Study Questions: Antibody Changes Against a Cysteine Protease Inhibitor

The target is a eukaryotic cysteine protease inhibitor, with this sequence: MSRPGGLGNARPADDEVNLLVAGVKADLENKAGRTFADLKPVSYATQVVAGINYFVKIAVAEGEYIHARIYRDLQRNVSVHSVQTGKSETDELEYF
The starting antibody, heavy and light variable chains, each numbered sequentially from its own first residue: VH: QVQLVESGPGRVKPSQTLSLTCTVSGDSISKPFYLWNWIRQPAGKELEWIGRISGTGNTKYNPSLKSRVTISVDRSKNEFSLTLNSVTAADTAVYFCGRALVGTGIDYWGQGTLVTVSS VL: AIQMTQSPSTLSASVGDRVTITCRASQDIDILLAWYQQKPGKAPKLLIYDAAFLQSGVPTRFSGSGSGTEFTLTISSLQPDDFASYYCQQLLSFYTFGRGTKVEIK

The two are predicted to dock like this:
Amino acid sequence: MSRPGGLGNARPADDEVNLLVAGVKADLENKAGRTFADLKPVSYATQVVAGINYFVKIAVAEGEYIHARIYRDLQRNVSVHSVQTGKSETDELEYF
Amino acid sequence: QVQLVESGPGRVKPSQTLSLTCTVSGDSISKPFYLWNWIRQPAGKELEWIGRISGTGNTKYNPSLKSRVTISVDRSKNEFSLTLNSVTAADTAVYFCGRALVGTGIDYWGQGTLVTVSS
Amino acid sequence: AIQMTQSPSTLSASVGDRVTITCRASQDIDILLAWYQQKPGKAPKLLIYDAAFLQSGVPTRFSGSGSGTEFTLTISSLQPDDFASYYCQQLLSFYTFGRGTKVEIK
């Protein structure tokens, strides 16, 4: 069954999401209000919209996680929609 | 308009090194989210992905070629290059360079350049 | 490595026919699949990405569907310009191409 509009199942980070997150590092820092020495994507889920939303769990320090909503539109522009800080390793990826 | 052009020798002797350069115009090779790919196609055969590099130098290579392949980027010249060591006749192919937004596909291709491996 | 099984290898069709080409991935690749058209002596041309998104400038008679391991490229009404070879490519890991489908005039 196709999954247009629904949030897909979370899966482990792969090379493509690693590069996606690396490309938006400055925007992530701006929205989080701090700098990150490293960004290690852990897992992500996708949502088909007019484009793709990526909901990504990112380890940003020992025991510290953020969830990021990254959007790639139909014109293939990539942007950070929003960031949730103060997340735990076990917090589930959810729509936000 | 984005344009990619492959350049390099059309003939390489067996056991030597194949070297190609892709010159990018109309776009910046340092652009985030984009990957710069090398692909090859032997006459009448399937496309084979060789590897790719980001504008910051992060690489990934086809495991079947990894021991012989190096891809590099020269941001000042807006170019990226392929080196394939120890070539044999099996490396005879048309070689393409290509741009891809991460996760999507190669949206701009070079015209391709034939490299023949022969004595 | 993720293997892509593309079928059929050759397909004969007439102008106006509905043409369907399939790719099967050896493991779940979600929607990380692209389709390309290639004419002899030319570079491939991207048709579809993310399994179903139409690349800019590609005619709407082309469509893609599928997720996970099974994917389909459909040409709703074959045109003379569509006689070519078609390749799928998975984009999860090491970007394996299918072996291609040649669409020939019947």
The structures and binding outcomes below are all computed, estimated from predicted interfaces, and none has been measured.

The first variant carries light-chain Asp30Glu + Ile31His, two neighbors in the first light-chain loop. In the parent sequence, here the starting antibody, Asp30 forms a salt bridge with target Arg11, and Ile31 rests against target Ile52. What happens when the acid gets longer and the greasy neighbor becomes a polar ring?

Prediction: the pair is predicted to boost binding, so both changes are carried forward. Glu30 keeps the salt bridge to target Arg11 and adds a hydrogen bond to target Thr46. His31 now touches target Thr46, Val48 and Ile52. The wider set of contacts probably helps, but the two changes arrive together and cannot be credited separately.

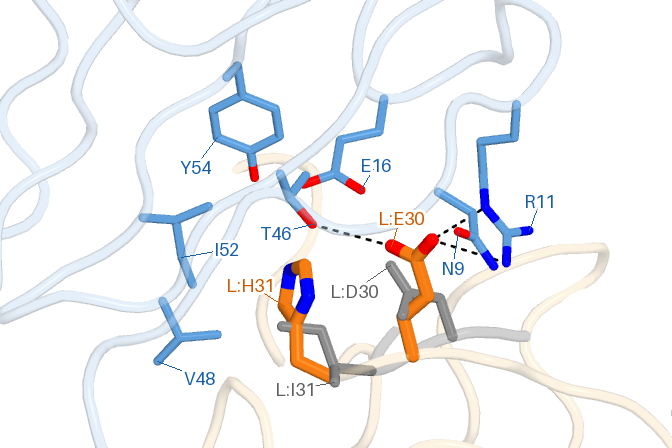
Light-chain Asp30Glu + Ile31His, with the old side chains in gray, the new ones in orange and target residues including Arg11, Thr46, Val48 and Ile52 in blue. In every panel, a dashed line is a polar contact in that particular model; only those that persist from model to model count as bonds in the text.

The next variant combines heavy-chain Thr104Arg + light-chain Tyr95Phe. Thr104, in the third heavy-chain loop, lies against target Arg72. Tyr95, in the third light-chain loop, has no lasting contact with the target. Does a long, positively charged side chain suit position 104?

Prediction: a large predicted loss, and the parent sequence stays as it was. The model gives no reliable placement for either new residue, so there are no new contacts to read. One plausible reason is charge: Arg104 would sit in a region that already holds target Arg72 and Arg76, and like charges repel. The part played by Tyr95Phe is unresolved.

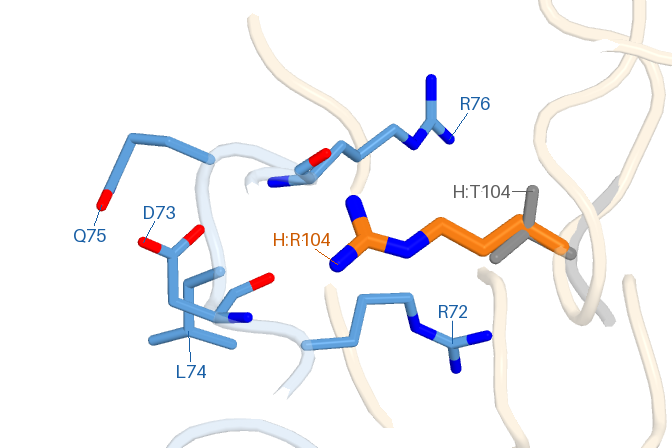
Heavy-chain Thr104Arg, laid onto the earlier design's pose, with target residues including Arg72 and Arg76.

Now a single change, light-chain Asp50Glu. Asp50, in the second light-chain loop, forms a salt bridge with target Arg72 and also touches target Ile52. Glu has the same charge and one more carbon in its side chain. Is it an even trade?

Prediction: binding is predicted to diminish sharply, and Asp50 stays. Glu50 has no reliable modelled position, so the contacts cannot explain the loss. Since the charge is unchanged, the extra length is the likelier culprit.

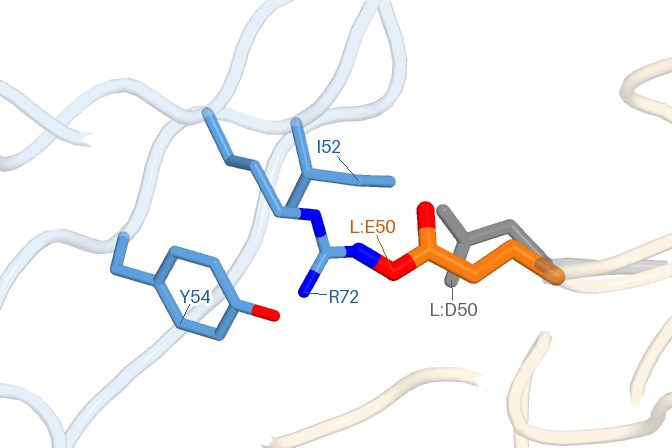
Light-chain Asp50Glu, with target residues Ile52, Tyr54 and Arg72.

Three changes come together in the next variant: heavy-chain Gly103Phe + light-chain Gln55Glu + light-chain Leu91Ser. Gly103, in the third heavy-chain loop, makes only slight contact with target Glu16 and Arg72. Gln55 hydrogen-bonds to target Arg76, and Leu91 has no lasting contact. What do an aromatic ring, a new negative charge and a small polar residue do here?

Prediction: a predicted gain, and all three changes join the parent sequence. Phe103 lies against target Glu16, Val17, Tyr44 and Tyr54, while Glu55 turns the hydrogen bond to target Arg76 into a salt bridge. Ser91 still touches nothing steadily. Elsewhere, heavy-chain Ser54 gains contact with target Leu19, and heavy-chain Lys60 gains a salt bridge with target Glu16. The ring's new contacts and the added charge pairing both look favorable, but their shares cannot be separated.

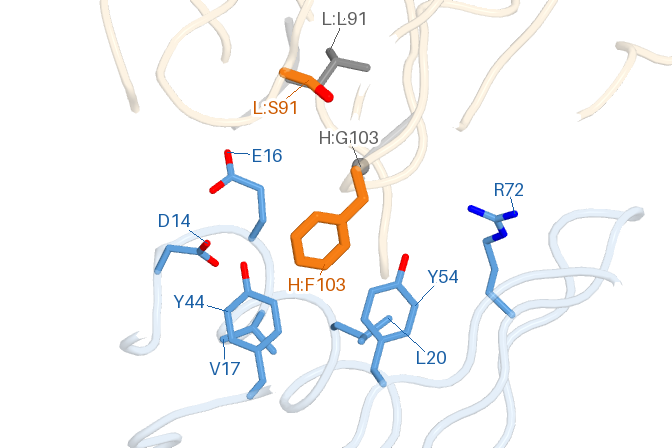
Heavy-chain Gly103Phe and light-chain Leu91Ser, with target residues including Glu16, Val17, Tyr44 and Tyr54.

The following variant tests heavy-chain Leu101Trp + light-chain His31Ile. Leu101 lies along target Arg72 and Arg76, and His31 touches target Thr46, Val48 and Ile52. The second change restores the starting residue at position 31. Can a larger ring at 101 make the combination worthwhile?

Prediction: this variant is predicted to diminish binding, so neither change is kept. Trp101 does reach further, adding target Leu20 and Val78 to its contacts, but Ile31 no longer touches target Thr46. Heavy-chain Asp107 also loses its salt bridge with target Arg76, which may outweigh the extra surface covered by Trp.

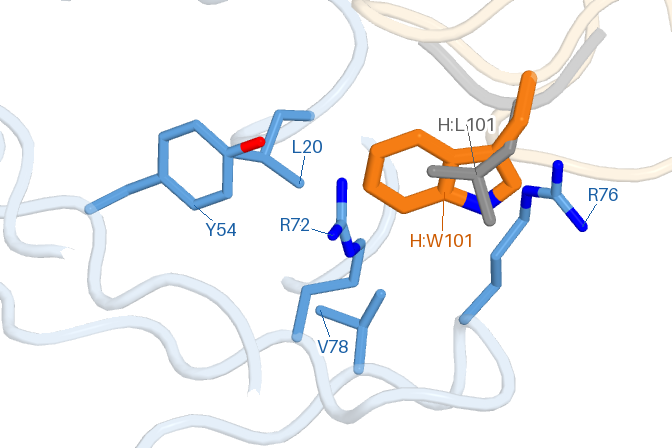
Heavy-chain Leu101Trp, with target residues including Leu20, Arg72, Arg76 and Val78.

Consider light-chain Leu32Glu by itself. Leu32, in the first light-chain loop, only grazes target Arg11. Would a negative charge make better use of that positively charged neighbor?

Prediction: binding is predicted to stay about the same, and the parent sequence is retained. Glu32 does form a salt bridge with target Arg11, but heavy-chain Lys60 loses its own with target Glu16. Light-chain Glu30 already pairs with Arg11 in the parent sequence, so a second acid may add little.

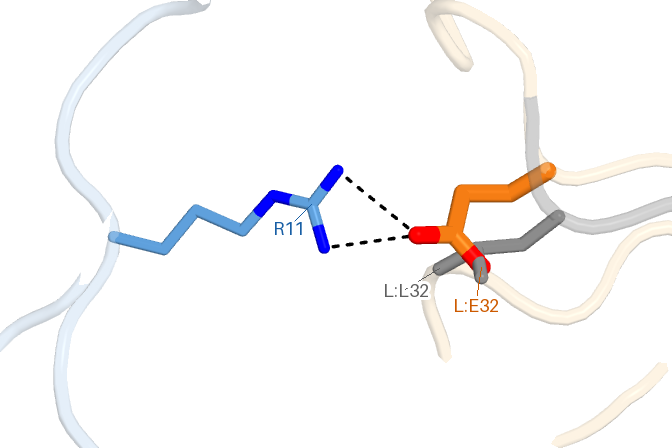
Light-chain Leu32Glu, with target residue Arg11.

Position 32 returns in a double variant, light-chain Leu32Ile + Tyr49His. Leu32 still only grazes target Arg11. Tyr49, a framework residue, lies against target Arg72, and its side chain hydrogen-bonds to the backbone of target Leu74. How much depends on these two residues?

Prediction: no clear change in predicted binding, and neither substitution is adopted. Ile32 has no lasting contact, and His49 makes only light contact with target Arg72, Leu74 and Arg76. Heavy-chain Lys60 also loses a salt bridge with target Asp15. The contacts alone would suggest a loss, so they don't explain this result.

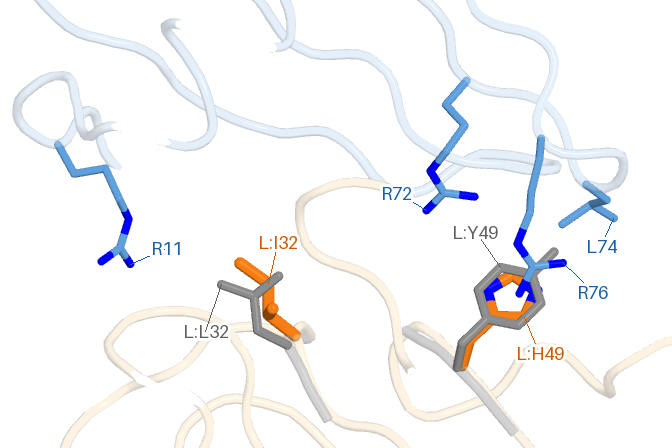
Light-chain Tyr49His + Leu32Ile, with target residues Arg11, Arg72, Leu74 and Arg76.

Next comes heavy-chain Arg52Gln + Leu101Ile. Arg52, in the second heavy-chain loop, forms a salt bridge with target Glu16, while Leu101 lies along target Arg72 and Arg76. What follows from removing a charge and reshaping a greasy side chain?

Prediction: a large predicted loss, and both original residues remain. Gln52 hardly meets target Glu16, and Ile101 keeps target Arg76 but not Arg72. Heavy-chain Lys60 loses its salt bridge with Glu16 as well. Weaker charge pairing around Glu16 is a reasonable explanation, though the two changes cannot be told apart.

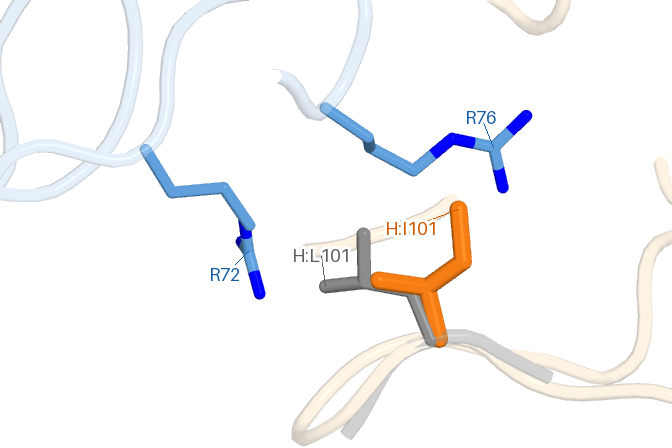
Heavy-chain Leu101Ile, with target residues Arg72 and Arg76.

Heavy-chain Val102Phe is tested alone. Val102 nestles against target Glu16, Leu19 and Leu20. Its neighbor at 103 is already a Phe. Does a second ring help?

Prediction: binding is predicted to fall steeply, and Val102 stays. Phe102 keeps target Leu20 but trades Glu16 and Leu19 for Arg72, Arg76 and Val78. Heavy-chain Arg52 loses its salt bridge with target Glu16, and Ser54 loses target Leu19. The bulkier side chain probably doesn't fit where Val does, disturbing contacts around it.

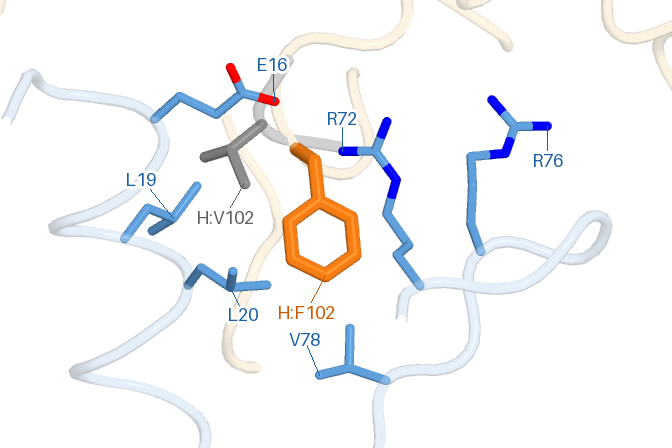
Heavy-chain Val102Phe, with target residues including Glu16, Leu19, Leu20, Arg72 and Arg76.

Light-chain Asp50Glu is tried again, this time as Asp50Glu + Leu92Phe. Asp50 has the same salt bridge with target Arg72 and contact with Ile52 as before. Leu92, in the third light-chain loop, lies against target Arg11. Does the longer acid fare differently in this company?

Prediction: a predicted loss, so the parent sequence is unchanged. Glu50 now has a modelled position, keeping the salt bridge to target Arg72 and gaining a hydrogen bond to target Tyr54, but its contact with Ile52 is gone. Phe92 touches only Arg11, as Leu92 did. Light-chain Glu30 loses its hydrogen bond to target Thr46. Matching charge evidently isn't enough, and length again seems the likelier problem at 50.

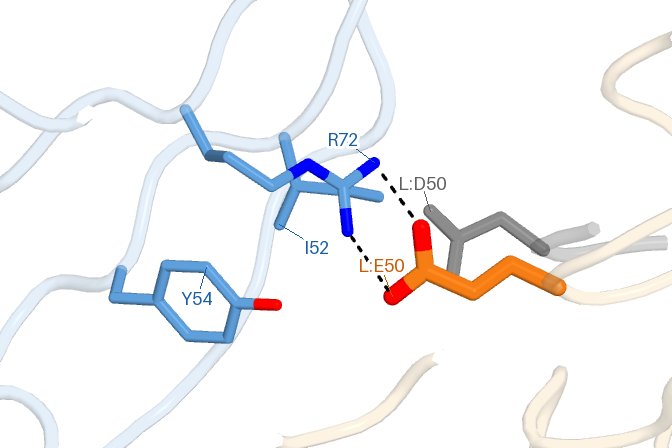
Light-chain Asp50Glu, with target residues Ile52, Tyr54 and Arg72.

The next variant pairs heavy-chain Phe103Ser + light-chain Tyr49Glu. Phe103 covers target Glu16, Val17, Tyr44 and Tyr54. Tyr49 touches target Arg72 and hydrogen-bonds to the backbone of Leu74. Can a new acid make up for a missing ring?

Prediction: binding is predicted to drop by a wide margin, and neither change is kept. Glu49 forms a salt bridge with target Arg76, yet Ser103 only brushes target Glu16, Tyr54 and Arg72. Losing the large aromatic surface at 103 is a likely cause, though the change at 49 may contribute.

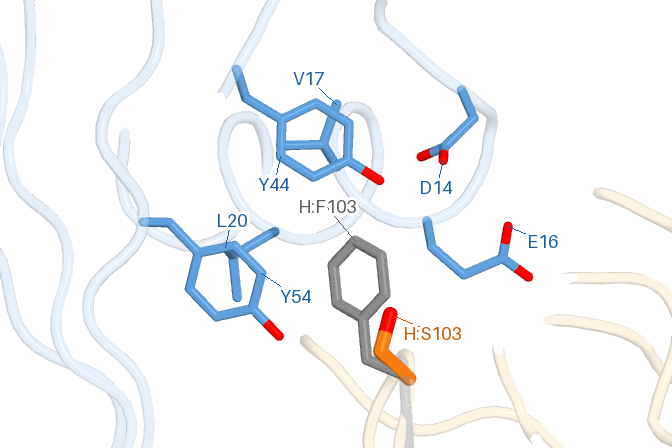
Heavy-chain Phe103Ser, with target residues including Glu16, Val17, Tyr44 and Tyr54.

Light-chain Tyr49Arg puts the opposite charge at the same framework position, with no other change. Tyr49 has the contacts with target Arg72 and Leu74 just described. What does a positive charge do here?

Prediction: a severe predicted loss, and Tyr49 remains. Arg49 still hydrogen-bonds to the backbone of target Leu74, but its charge lies close to target Arg72 and Arg76. Repulsion between like charges is the probable reason.

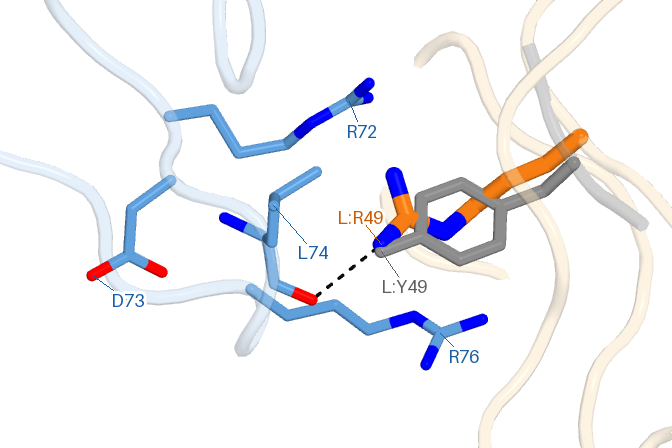
Light-chain Tyr49Arg, with target residues Arg72, Asp73, Leu74 and Arg76.

Now take heavy-chain Tyr34Leu + light-chain Phe53His. Tyr34, in the first heavy-chain loop, scarcely meets target Arg76. Phe53, in the second light-chain loop, covers target Val48, Gly51, Ile52 and Leu74. Is a smaller, more polar ring good enough at 53?

Prediction: the variant is predicted to diminish binding, and the parent sequence holds. His53 retains only target Leu74, and Leu34 has no lasting contact. A polar ring is probably a poorer match for this largely greasy patch, although Tyr34Leu could share the blame.

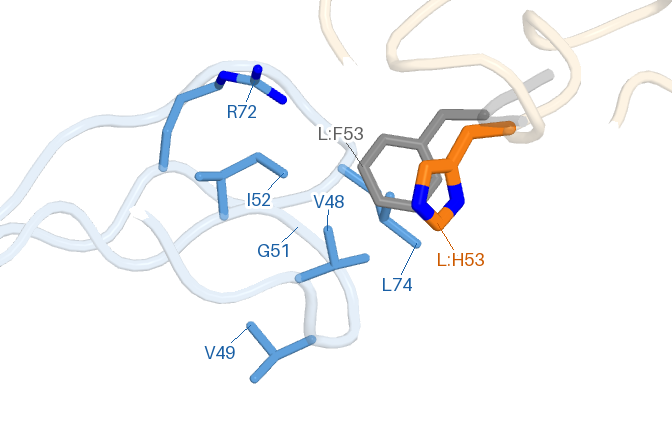
Light-chain Phe53His, with target residues including Val48, Gly51, Ile52 and Leu74.

Heavy-chain Gly55Tyr stands alone. Gly55, in the second heavy-chain loop, has no side chain beyond a hydrogen and no lasting contact with the target. Is there room for something large?

Prediction: a predicted gain, and Tyr55 enters the parent sequence. Its side chain hydrogen-bonds to the backbone of target Leu19 and Gly23, and it also lies against Leu19. Heavy-chain Leu35 and Val102 lose contact with Leu19, while Thr56 gains it. Tyr suits this spot plausibly because it offers both an aromatic surface and a polar hydroxyl.

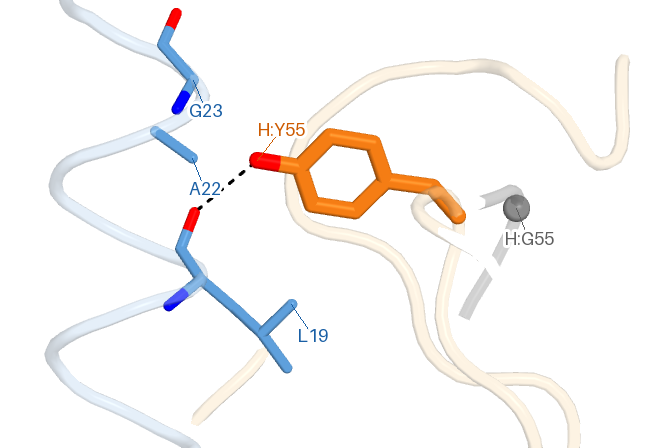
Heavy-chain Gly55Tyr, with target residues Leu19, Ala22 and Gly23.

One more change is made at the framework position, light-chain Tyr49Phe, which removes only the hydroxyl. In the current parent sequence, the Tyr49 side chain hydrogen-bonds to the backbone of target Leu74. Does that bond matter?

Prediction: predicted binding is essentially level, so Tyr49 is kept. Phe49 gives up the hydrogen bond but lies against target Arg72 and Leu74, while light-chain Phe53 loses target Ile52. The ring's contacts may offset the missing bond.

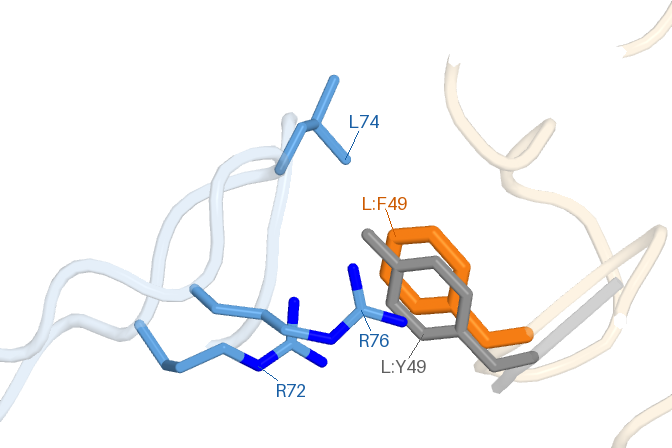
Light-chain Tyr49Phe, with target residues Arg72, Leu74 and Arg76.

The best design overall therefore carries heavy-chain Gly55Tyr + Gly103Phe and light-chain Asp30Glu + Ile31His + Gln55Glu + Leu91Ser, with a large predicted gain over the starting antibody: VH: QVQLVESGPGRVKPSQTLSLTCTVSGDSISKPFYLWNWIRQPAGKELEWIGRISYTGNTKYNPSLKSRVTISVDRSKNEFSLTLNSVTAADTAVYFCGRALVFTGIDYWGQGTLVTVSS VL: AIQMTQSPSTLSASVGDRVTITCRASQDIEHLLAWYQQKPGKAPKLLIYDAAFLESGVPTRFSGSGSGTEFTLTISSLQPDDFASYYCQQSLSFYTFGRGTKVEIK

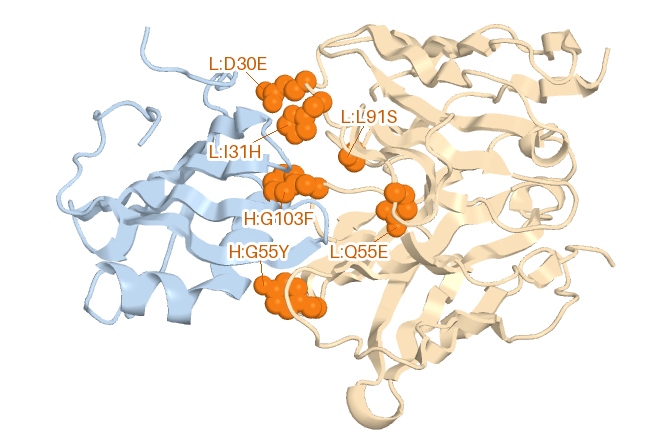
The whole final complex, with the target in pale blue, the antibody in pale orange and the side chains that differ from the start as orange spheres.

What does this target want from a binder? On the heavy chain, the predictions favor a large aromatic at 103 against target Glu16, Val17, Tyr44 and Tyr54, although every test there came with other changes. They favor Tyr at 55 more clearly, since it was tested alone, and compact Val at 102, where Phe alone is strongly disfavored. Arg52 and Lys60 supply positive charge for target Glu16; Arg52 was only replaced alongside Leu101, and Lys60 was never changed. Leu101 looks worth keeping, but neither replacement was isolated.

On the light chain, negative charge suits target Arg11, Arg72 and Arg76, through Glu30, Asp50 and Glu55. Length matters too: Glu at 50 is predicted to be worse both alone and in company. Phe53 appears to suit the greasy patch around target Val48 and Ile52, with the doubt that its replacement was paired. Position 49 accepts Tyr or Phe, and His alongside another change, but not Arg. Position 32 seems permissive.

The predictions advise against adding positive charge near target Arg72 and Arg76. They also caution that a new salt bridge or a larger ring doesn't guarantee a gain if neighboring contacts are lost.